Client: The residue that stands out at this site is a tyrosine on the first helix of the target, the Up-regulated in Daf-2 domain-containing protein from Pseudomonadota. It offers a broad aromatic face and a polar hydroxyl together. Here are the two chains I am starting from.

Target sequence: MIDKGKYIEDVNDEVTEFITTHTGHVSFKNGWGEDISSLTVRHRRSNDPGEEEIKAVYNIPSGKEIKVMDFTYETGAGSSFDYWWIKFITNSGKEYQIKDNFYCSVSSSDDGNVKLRVDGADKKLYVTFSHSSSCQVSISSS

Starting binder, 72 residues: QSDEERQQADREMHMFLQRAISYLRKGSTDRRELRRYIAETRRLIERARNEEQRENAEFVLRLLERLQRFMQ

Folding the sequences together gives this model.
Amino acid sequence: MIDKGKYIEDVNDEVTEFITTHTGHVSFKNGWGEDISSLTVRHRRSNDPGEEEIKAVYNIPSGKEIKVMDFTYETGAGSSFDYWWIKFITNSGKEYQIKDNFYCSVSSSDDGNVKLRVDGADKKLYVTFSHSSSCQVSISSS
Amino acid sequence: QSDEERQQADREMHMFLQRAISYLRKGSTDRRELRRYIAETRRLIERARNEEQRENAEFVLRLLERLQRFMQ
């Protein structure tokens, strides 16, 4: 009979070998219709606080696009999920955010550039990739 | 199909494949459950929207079929 411990070890090794680790780059475009005084962007692998990148950026005029941060993501079966969160405060002092556990995973076919855009007319965050389908999520005041 | 529906379907496939890998790591001997994982993984291969989804599901299917052979 097959050694169950050996079988499990082999499965774990194969899953690990199938997963690929990448470096990604986040940009942000302010389509809110107001100047943004501060923006915080957070990425987590599998919603784990120990596996997160977080960056605050300040003074983002309406229409401006900026670079935010680099992050790490995985692809392949068994890879971690990519979870996003943002919060921003407009120059008028109003605070906005998305839900905490927003799933939007980067695919192996993407070039690793993740473009975030907030849209004040739609009240949505749009996440756009070079190849895979975009994601979107509602923005609410907080 | 809307972007929201595609996002949800992609999330559901990713979650299913994670569950299948967890099942594989347990080394379960439940043949009925194994057959259900194999059947669903085959359906995901047929419905894959891109090469990545197909490759991921095919990888999981190979592991599930290996387990099926070990149980014989």

Consultant: That tyrosine is Y7 of the target. It shares its helix with V11, E14, V15 and F18, which give the binder a largely greasy strip with an acid in it. Beside the strip lie a loop, G76 to S79, and the aromatics F81 and Y103, then serine-rich loops around S107 and S133. The binder lays its helices 1 and 3 across all of this. Structures and outcomes alike are computed: each verdict is a predicted change in binding, never a measured one, and whether any design really binds is unknown.

Client: Start with L24F. L24 sits on the binder's helix 1 and makes only slight contact with the target's Y7 and V11. Is the L24F design predicted to enhance binding?

Consultant: No, it is predicted to reduce binding, so the parent stays as it is. F24 does press against Y7 and V11, but the binder's L67 loses its own contact with Y7. A likely reason is size: the larger ring may claim space that a neighbour was using.

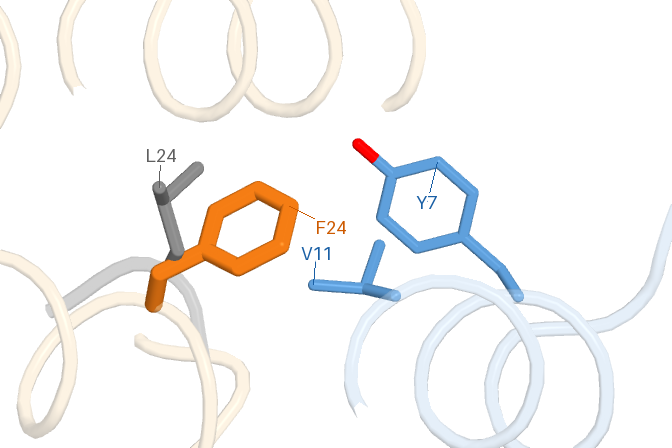
Close-up of L24F, with the old side chain in gray, the new one in orange and the target's Y7 and V11 in blue. Dashes in these pictures mark polar contacts in a single prediction; the description keeps to bonds found in a majority of the models.

Client: Next, N56A. N56, on the binder's helix 3, lies against the target's G76 and A77, and its side chain hydrogen-bonds to the backbone of A77. What does this substitution do to predicted binding?

Consultant: It weakens it greatly, and the parent is kept. A56 still touches A77, but the hydrogen bond is gone, as is the contact with G76. Alanine's side chain is short and nonpolar, so it probably leaves the loop's backbone without a polar partner.

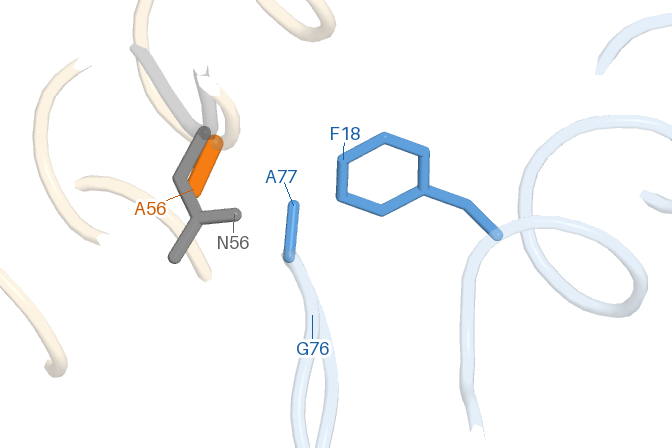
Close-up of N56A beside the target's F18, G76 and A77.

Client: E52Q, then. E52 is also on the binder's helix 3. It hydrogen-bonds to the side chain of the target's S107 and the backbone of S108, and rests against both serines. Is this design predicted to bind more tightly or more loosely than the parent?

Consultant: Neither; it is expected to bind about as well, and the parent is unchanged. Q52 keeps its contact with S108 but shows neither hydrogen bond, while the binder's R6 gains one to the target's S133. Glutamine is close to glutamate in size and still polar, so the negative charge itself may matter little here.

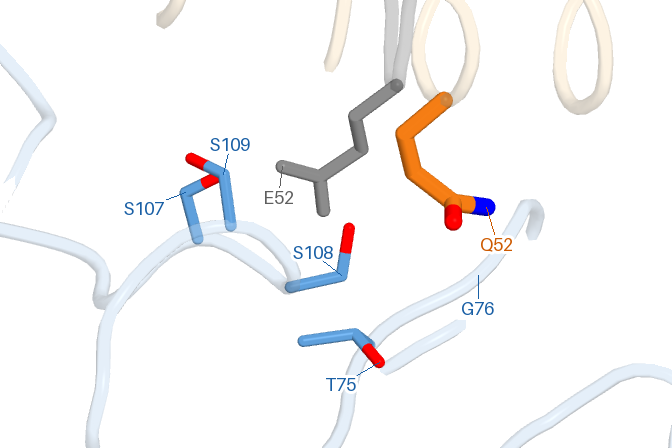
Close-up of E52Q beside the target's T75, G76, S107, S108 and S109.

Client: Q7K moves to the other end of the site. Q7, on the binder's helix 1, lies against the target's F102 and C135. Is the Q7K design predicted to enhance binding?

Consultant: Yes, it is predicted to enhance binding, and it becomes the new parent. The side chain of K7 hydrogen-bonds to the backbone of the target's S105 and S133, and it also rests against S133 and C135. Lysine is long and polar, which plausibly suits a region rich in serines and exposed backbone.

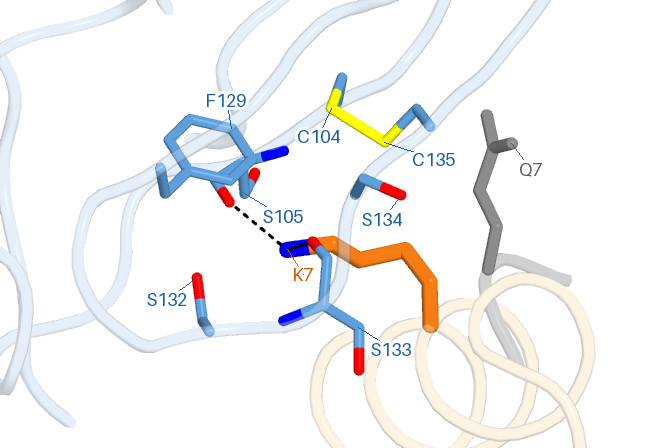
Close-up of Q7K beside the target's C104, S105, F129, S132, S133, S134 and C135.

Client: Back to position 24 with L24V, where the leucine still only skims the target's Y7 and V11. What does the substitution do to predicted binding?

Consultant: It strengthens it, and L24V joins Q7K in the parent. V24 settles against both Y7 and V11, and the binder's F70 now reaches Y7 too. F24 touched the same two residues and fared worse, so contact alone doesn't separate them. Size may: valine is smaller than leucine, phenylalanine larger.

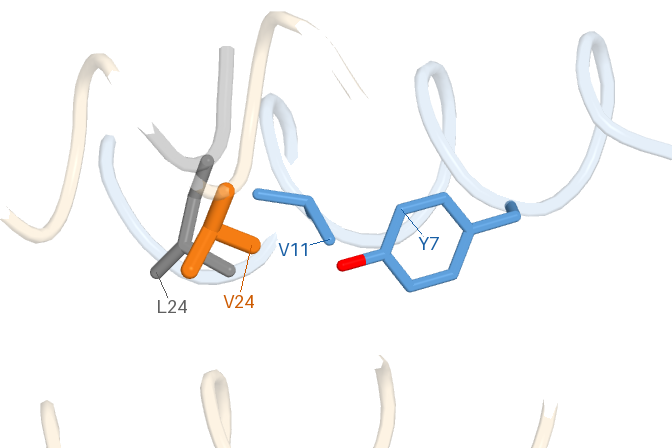
Close-up of L24V beside the target's Y7 and V11.

Client: E52L returns to the serine loop. In the current parent, E52 hydrogen-bonds to both the side chain and the backbone of the target's S108, and touches S107 as well. Does the E52L design bind more tightly or more loosely than the parent, by prediction?

Consultant: Far more loosely, so the parent stands. L52 still rests against S108, but every hydrogen bond from this side chain is lost. Glutamine holds its own at this position and leucine doesn't, which suggests that the serines call for a polar side chain rather than specifically a charged one.

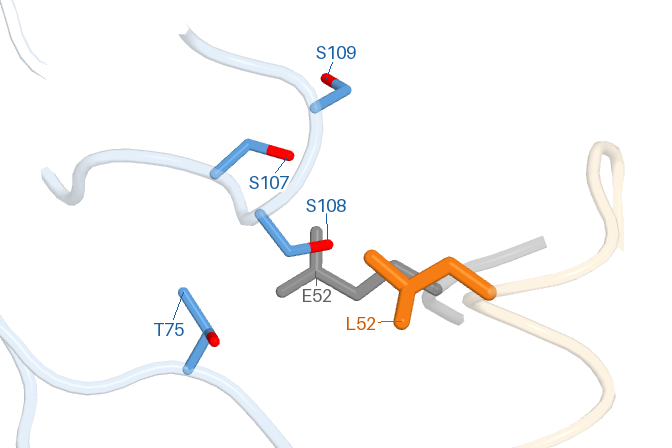
Close-up of E52L beside the target's T75, S107, S108 and S109.

Client: L63K places a charge on helix 3 of the binder. L63 lies close to the target's Y7, V11, E14 and V15 without pressing hard on any of them. Is the L63K design predicted to enhance binding?

Consultant: No, it is predicted to reduce binding severely, and the parent is retained. K63 does form a salt bridge with the target's E14, and its backbone hydrogen-bonds to Y7. The likely cost is a charged side chain among greasy neighbours such as V11 and V15, which the salt bridge doesn't appear to repay.

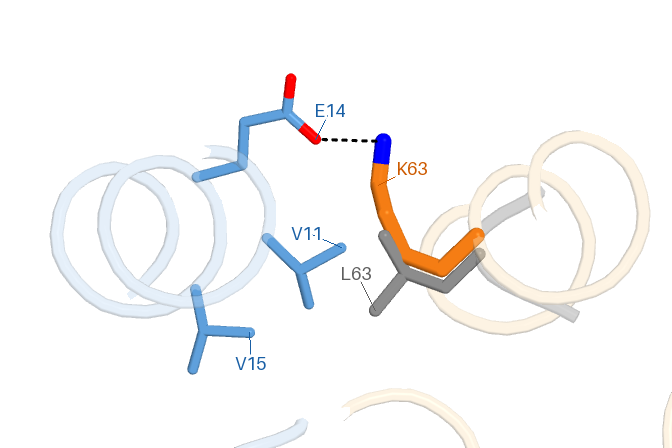
Close-up of L63K beside the target's V11, E14 and V15.

Client: Q18E is a small change in shape. Q18, on the binder's helix 1, hydrogen-bonds to the backbone of the target's S79 and lies against F81. What does the substitution do to predicted binding?

Consultant: It weakens it by a wide margin, and the parent doesn't change. E18 loses the hydrogen bond to S79 and keeps only a faint touch on F81. The two side chains are nearly the same size, so the added negative charge is the likelier culprit.

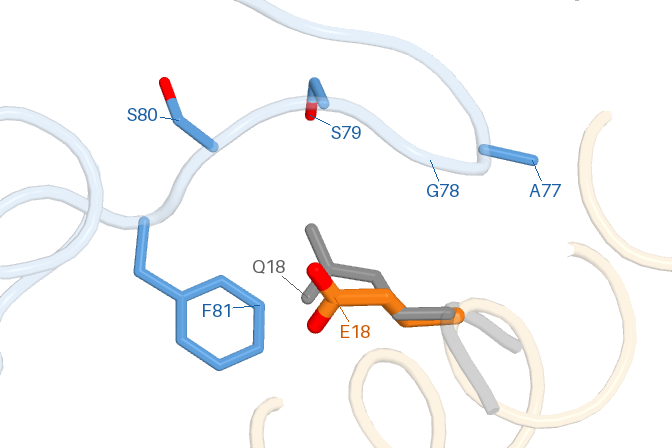
Close-up of Q18E beside the target's A77, G78, S79, S80 and F81.

Client: Now two substitutions together, V24Q and L67D. V24 on the binder's helix 1 rests against the target's Y7 and V11, and L67 on helix 3 rests against Y7. Is this design predicted to bind more tightly or more loosely than the parent?

Consultant: Much more loosely, and the parent is kept. The prediction doesn't settle on a reliable placement for this design, so there are no new contacts to interpret. Swapping two greasy side chains for a polar one and a charged one probably weakens the grip around Y7, but the pair can't show which change does more harm.

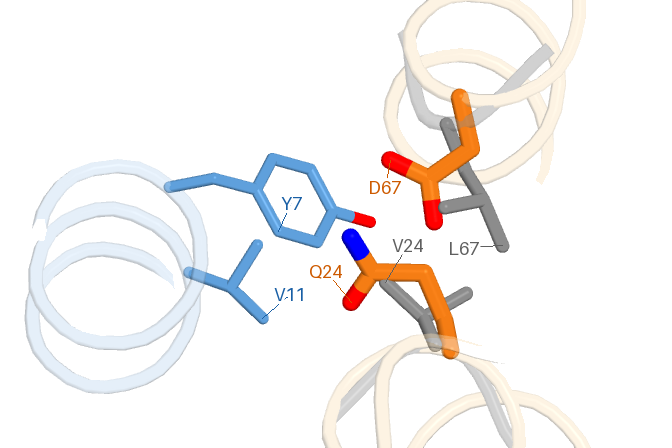
Close-up of V24Q and L67D, laid onto the earlier design's pose, beside the target's Y7 and V11.

Client: Another pair, F59Q and L67H, both on the binder's helix 3. F59 lies against the target's E14, V15 and F18, while L67 lies against Y7. Is the F59Q and L67H design predicted to enhance binding?

Consultant: Yes, it is predicted to enhance binding, and both substitutions enter the parent. Q59 keeps only F18, while H67 hydrogen-bonds to Y7. Elsewhere, the binder's R66 gains a salt bridge with the target's D10. Histidine's polar ring plausibly suits a tyrosine, but the two changes arrive together, so neither can be given the credit.

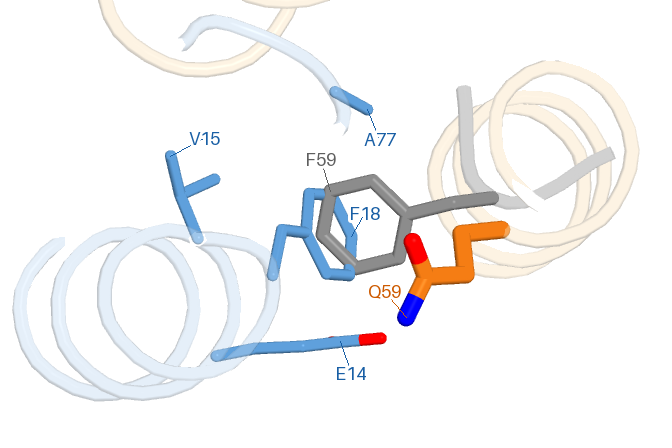
Close-up of F59Q beside the target's E14, V15, F18 and A77.

Client: Q59M and L63F go the other way, towards grease. In the parent, Q59 touches the target's F18 and L63 touches V15. What does the pair do to predicted binding?

Consultant: It weakens it heavily, and the parent stays. Yet M59 reaches both F18 and A77, and F63 reaches V11, E14 and V15, so the direct contacts grow. They don't explain the result. Some contacts elsewhere do disappear, including the binder's I21 against F18 and a hydrogen bond from K7 to S132. Crowding by bulkier side chains is possible, but unproven.

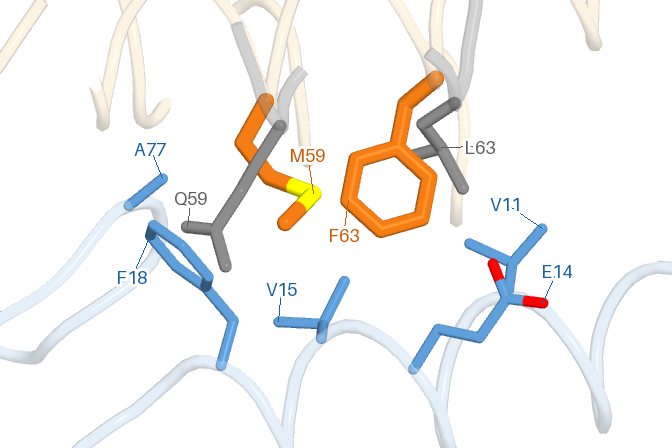
Close-up of Q59M and L63F beside the target's V11, E14, V15, F18 and A77.

Client: G27T falls in the loop after the binder's helix 1, where G27 comes only loosely near the target's K4 and I8. Is this design predicted to bind more tightly or more loosely than the parent?

Consultant: Neither; predicted binding is about level, and the parent carries on unaltered. T27 gains contact with K4 and Y7, but that brings no visible benefit. This loop seems to sit at the margin of the interface.

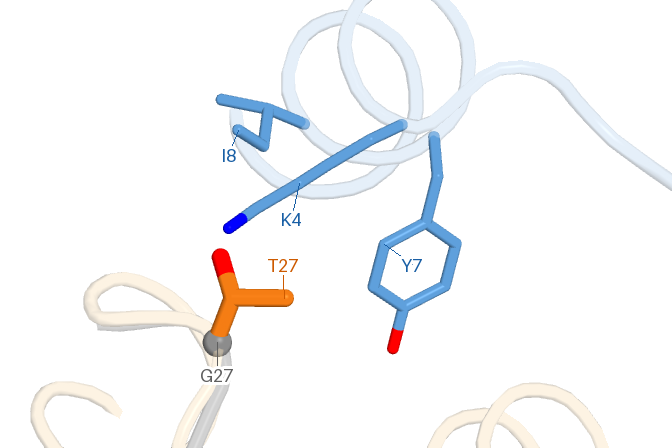
Close-up of G27T beside the target's K4, Y7 and I8.

Client: K7T and R11I change two positively charged residues on the binder's helix 1. K7 hydrogen-bonds to the target's S132 and to the backbone of S105 and S133, and also lies against S133 and C135. R11 lies against F81 and Y103. Is this design predicted to enhance binding?

Consultant: No, it is predicted to reduce binding sharply, so the parent holds. T7 retains only a trace of contact, with S134, and I11 keeps Y103 but not F81. Threonine is probably too short to replace lysine's hydrogen bonds, though the share owed to R11I can't be separated.

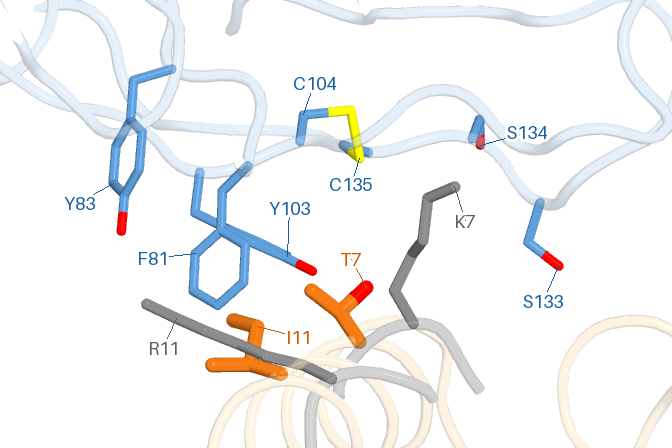
Close-up of K7T and R11I beside the target's F81, Y83, Y103, C104, S133, S134 and C135.

Client: R11N and F70I come as a pair. R11 still lies against the target's F81 and Y103, and F70, near the end of the binder's helix 3, lies against K4 and Y7. What do they do to predicted binding?

Consultant: They weaken it, and the parent remains. N11 keeps Y103 but loses F81; I70 keeps Y7 and trades K4 for I2. Both new side chains are smaller, which may cost some coverage, but the design doesn't reveal which one matters more.

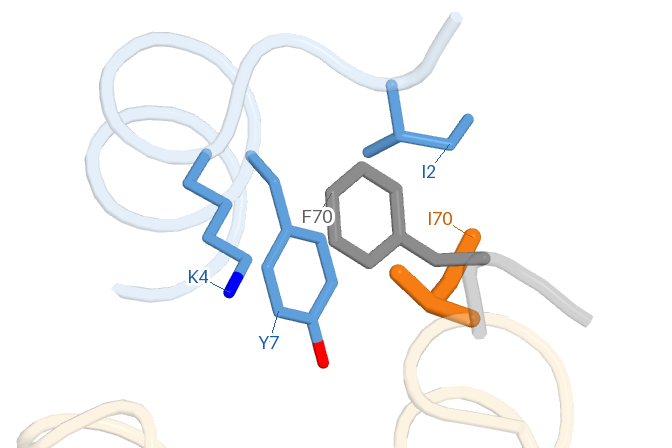
Close-up of F70I beside the target's I2, K4 and Y7.

Client: D3E keeps the charge and lengthens the side chain. D3, near the start of the binder's helix 1, rests against the target's S133 and hydrogen-bonds to S134. Is the D3E design predicted to bind more tightly or more loosely than the parent?

Consultant: Neither; it is expected to bind about equally well, and the parent is unchanged. E3 keeps both contacts and adds a hydrogen bond to the backbone of S134. The extra bond brings no predicted gain.

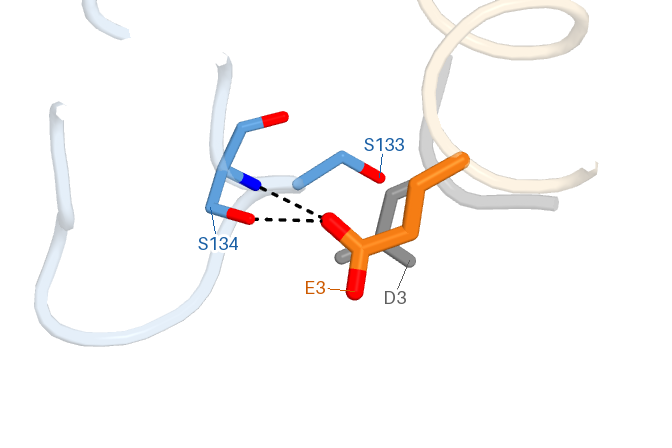
Close-up of D3E beside the target's S133 and S134.

Client: N56F revisits the asparagine that lies against the target's G76 and A77 and hydrogen-bonds to the backbone of A77. Is this design predicted to enhance binding?

Consultant: No, it is predicted to reduce binding, and the parent stays. F56 still covers G76 and A77 but can't make the hydrogen bond, and the binder's H14 loses its hydrogen bonds to S79. Alanine fails here as well, so the asparagine's polar group probably matters more than bulk.

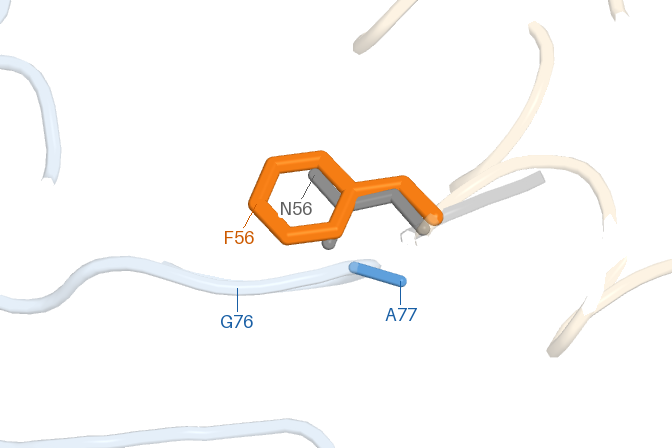
Close-up of N56F beside the target's G76 and A77.

Client: And D3P, at the position whose aspartate touches the target's S133 and S134. What does it do to predicted binding?

Consultant: Nothing notable; binding is predicted to hold steady, and the parent is kept. P3 has little more than a passing touch on the two serines. With the hydrogen bond gone at no visible cost, this edge position seems to contribute little.

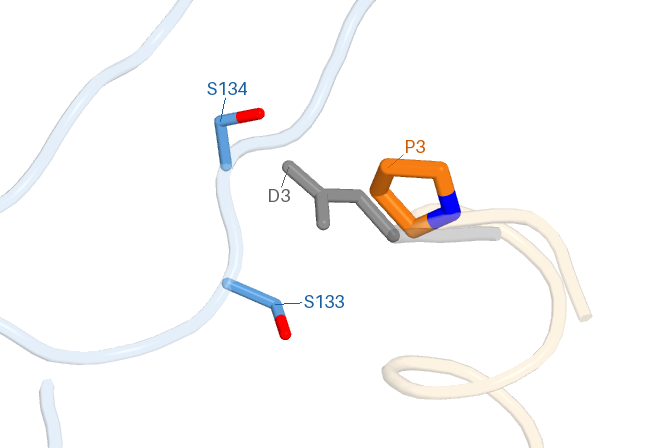
Close-up of D3P beside the target's S133 and S134.

Client: Which design ends up best, then?

Consultant: The parent carrying Q7K, L24V, F59Q and L67H. It is predicted to bind far better than the starting design.

Best design: QSDEERKQADREMHMFLQRAISYVRKGSTDRRELRRYIAETRRLIERARNEEQRENAEQVLRLLERHQRFMQ

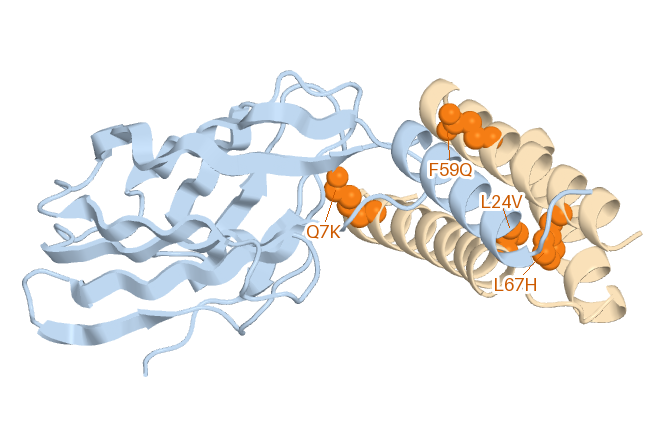
The whole complex, with the target in pale blue, the binder in pale orange and the side chains that differ from the start as orange spheres.

Client: What does this target want from a binder?

Consultant: The predictions favor a binder that matches each patch in kind. Against the helix bearing Y7, V11 and V15, they favor a compact greasy residue at position 24, where valine does better than leucine and phenylalanine does worse. Leucine is the safest choice at 63: lysine fails there alone, and phenylalanine fails alongside Q59M. Glutamine at 59 with histidine at 67 is favored as a pair, with their separate shares unknown.

Against the loop from G76 to S79, they favor uncharged polar side chains that can hydrogen-bond to the backbone: asparagine at 56 and glutamine at 18. Near S107 and S108, position 52 needs to be polar, and glutamate and glutamine serve about equally. Near S105 and S133, a long lysine at 7 is favored. R11 and F70 are best left alone, though they were changed only in pairs. Positions 3 and 27 look tolerant.

What to avoid is a charge at 63, a negative charge at 18, a greasy residue at 52, and the loss of the asparagine at 56. Nor is added contact a goal in itself: several designs here touch more of the target at the changed position and are still predicted to bind it less well.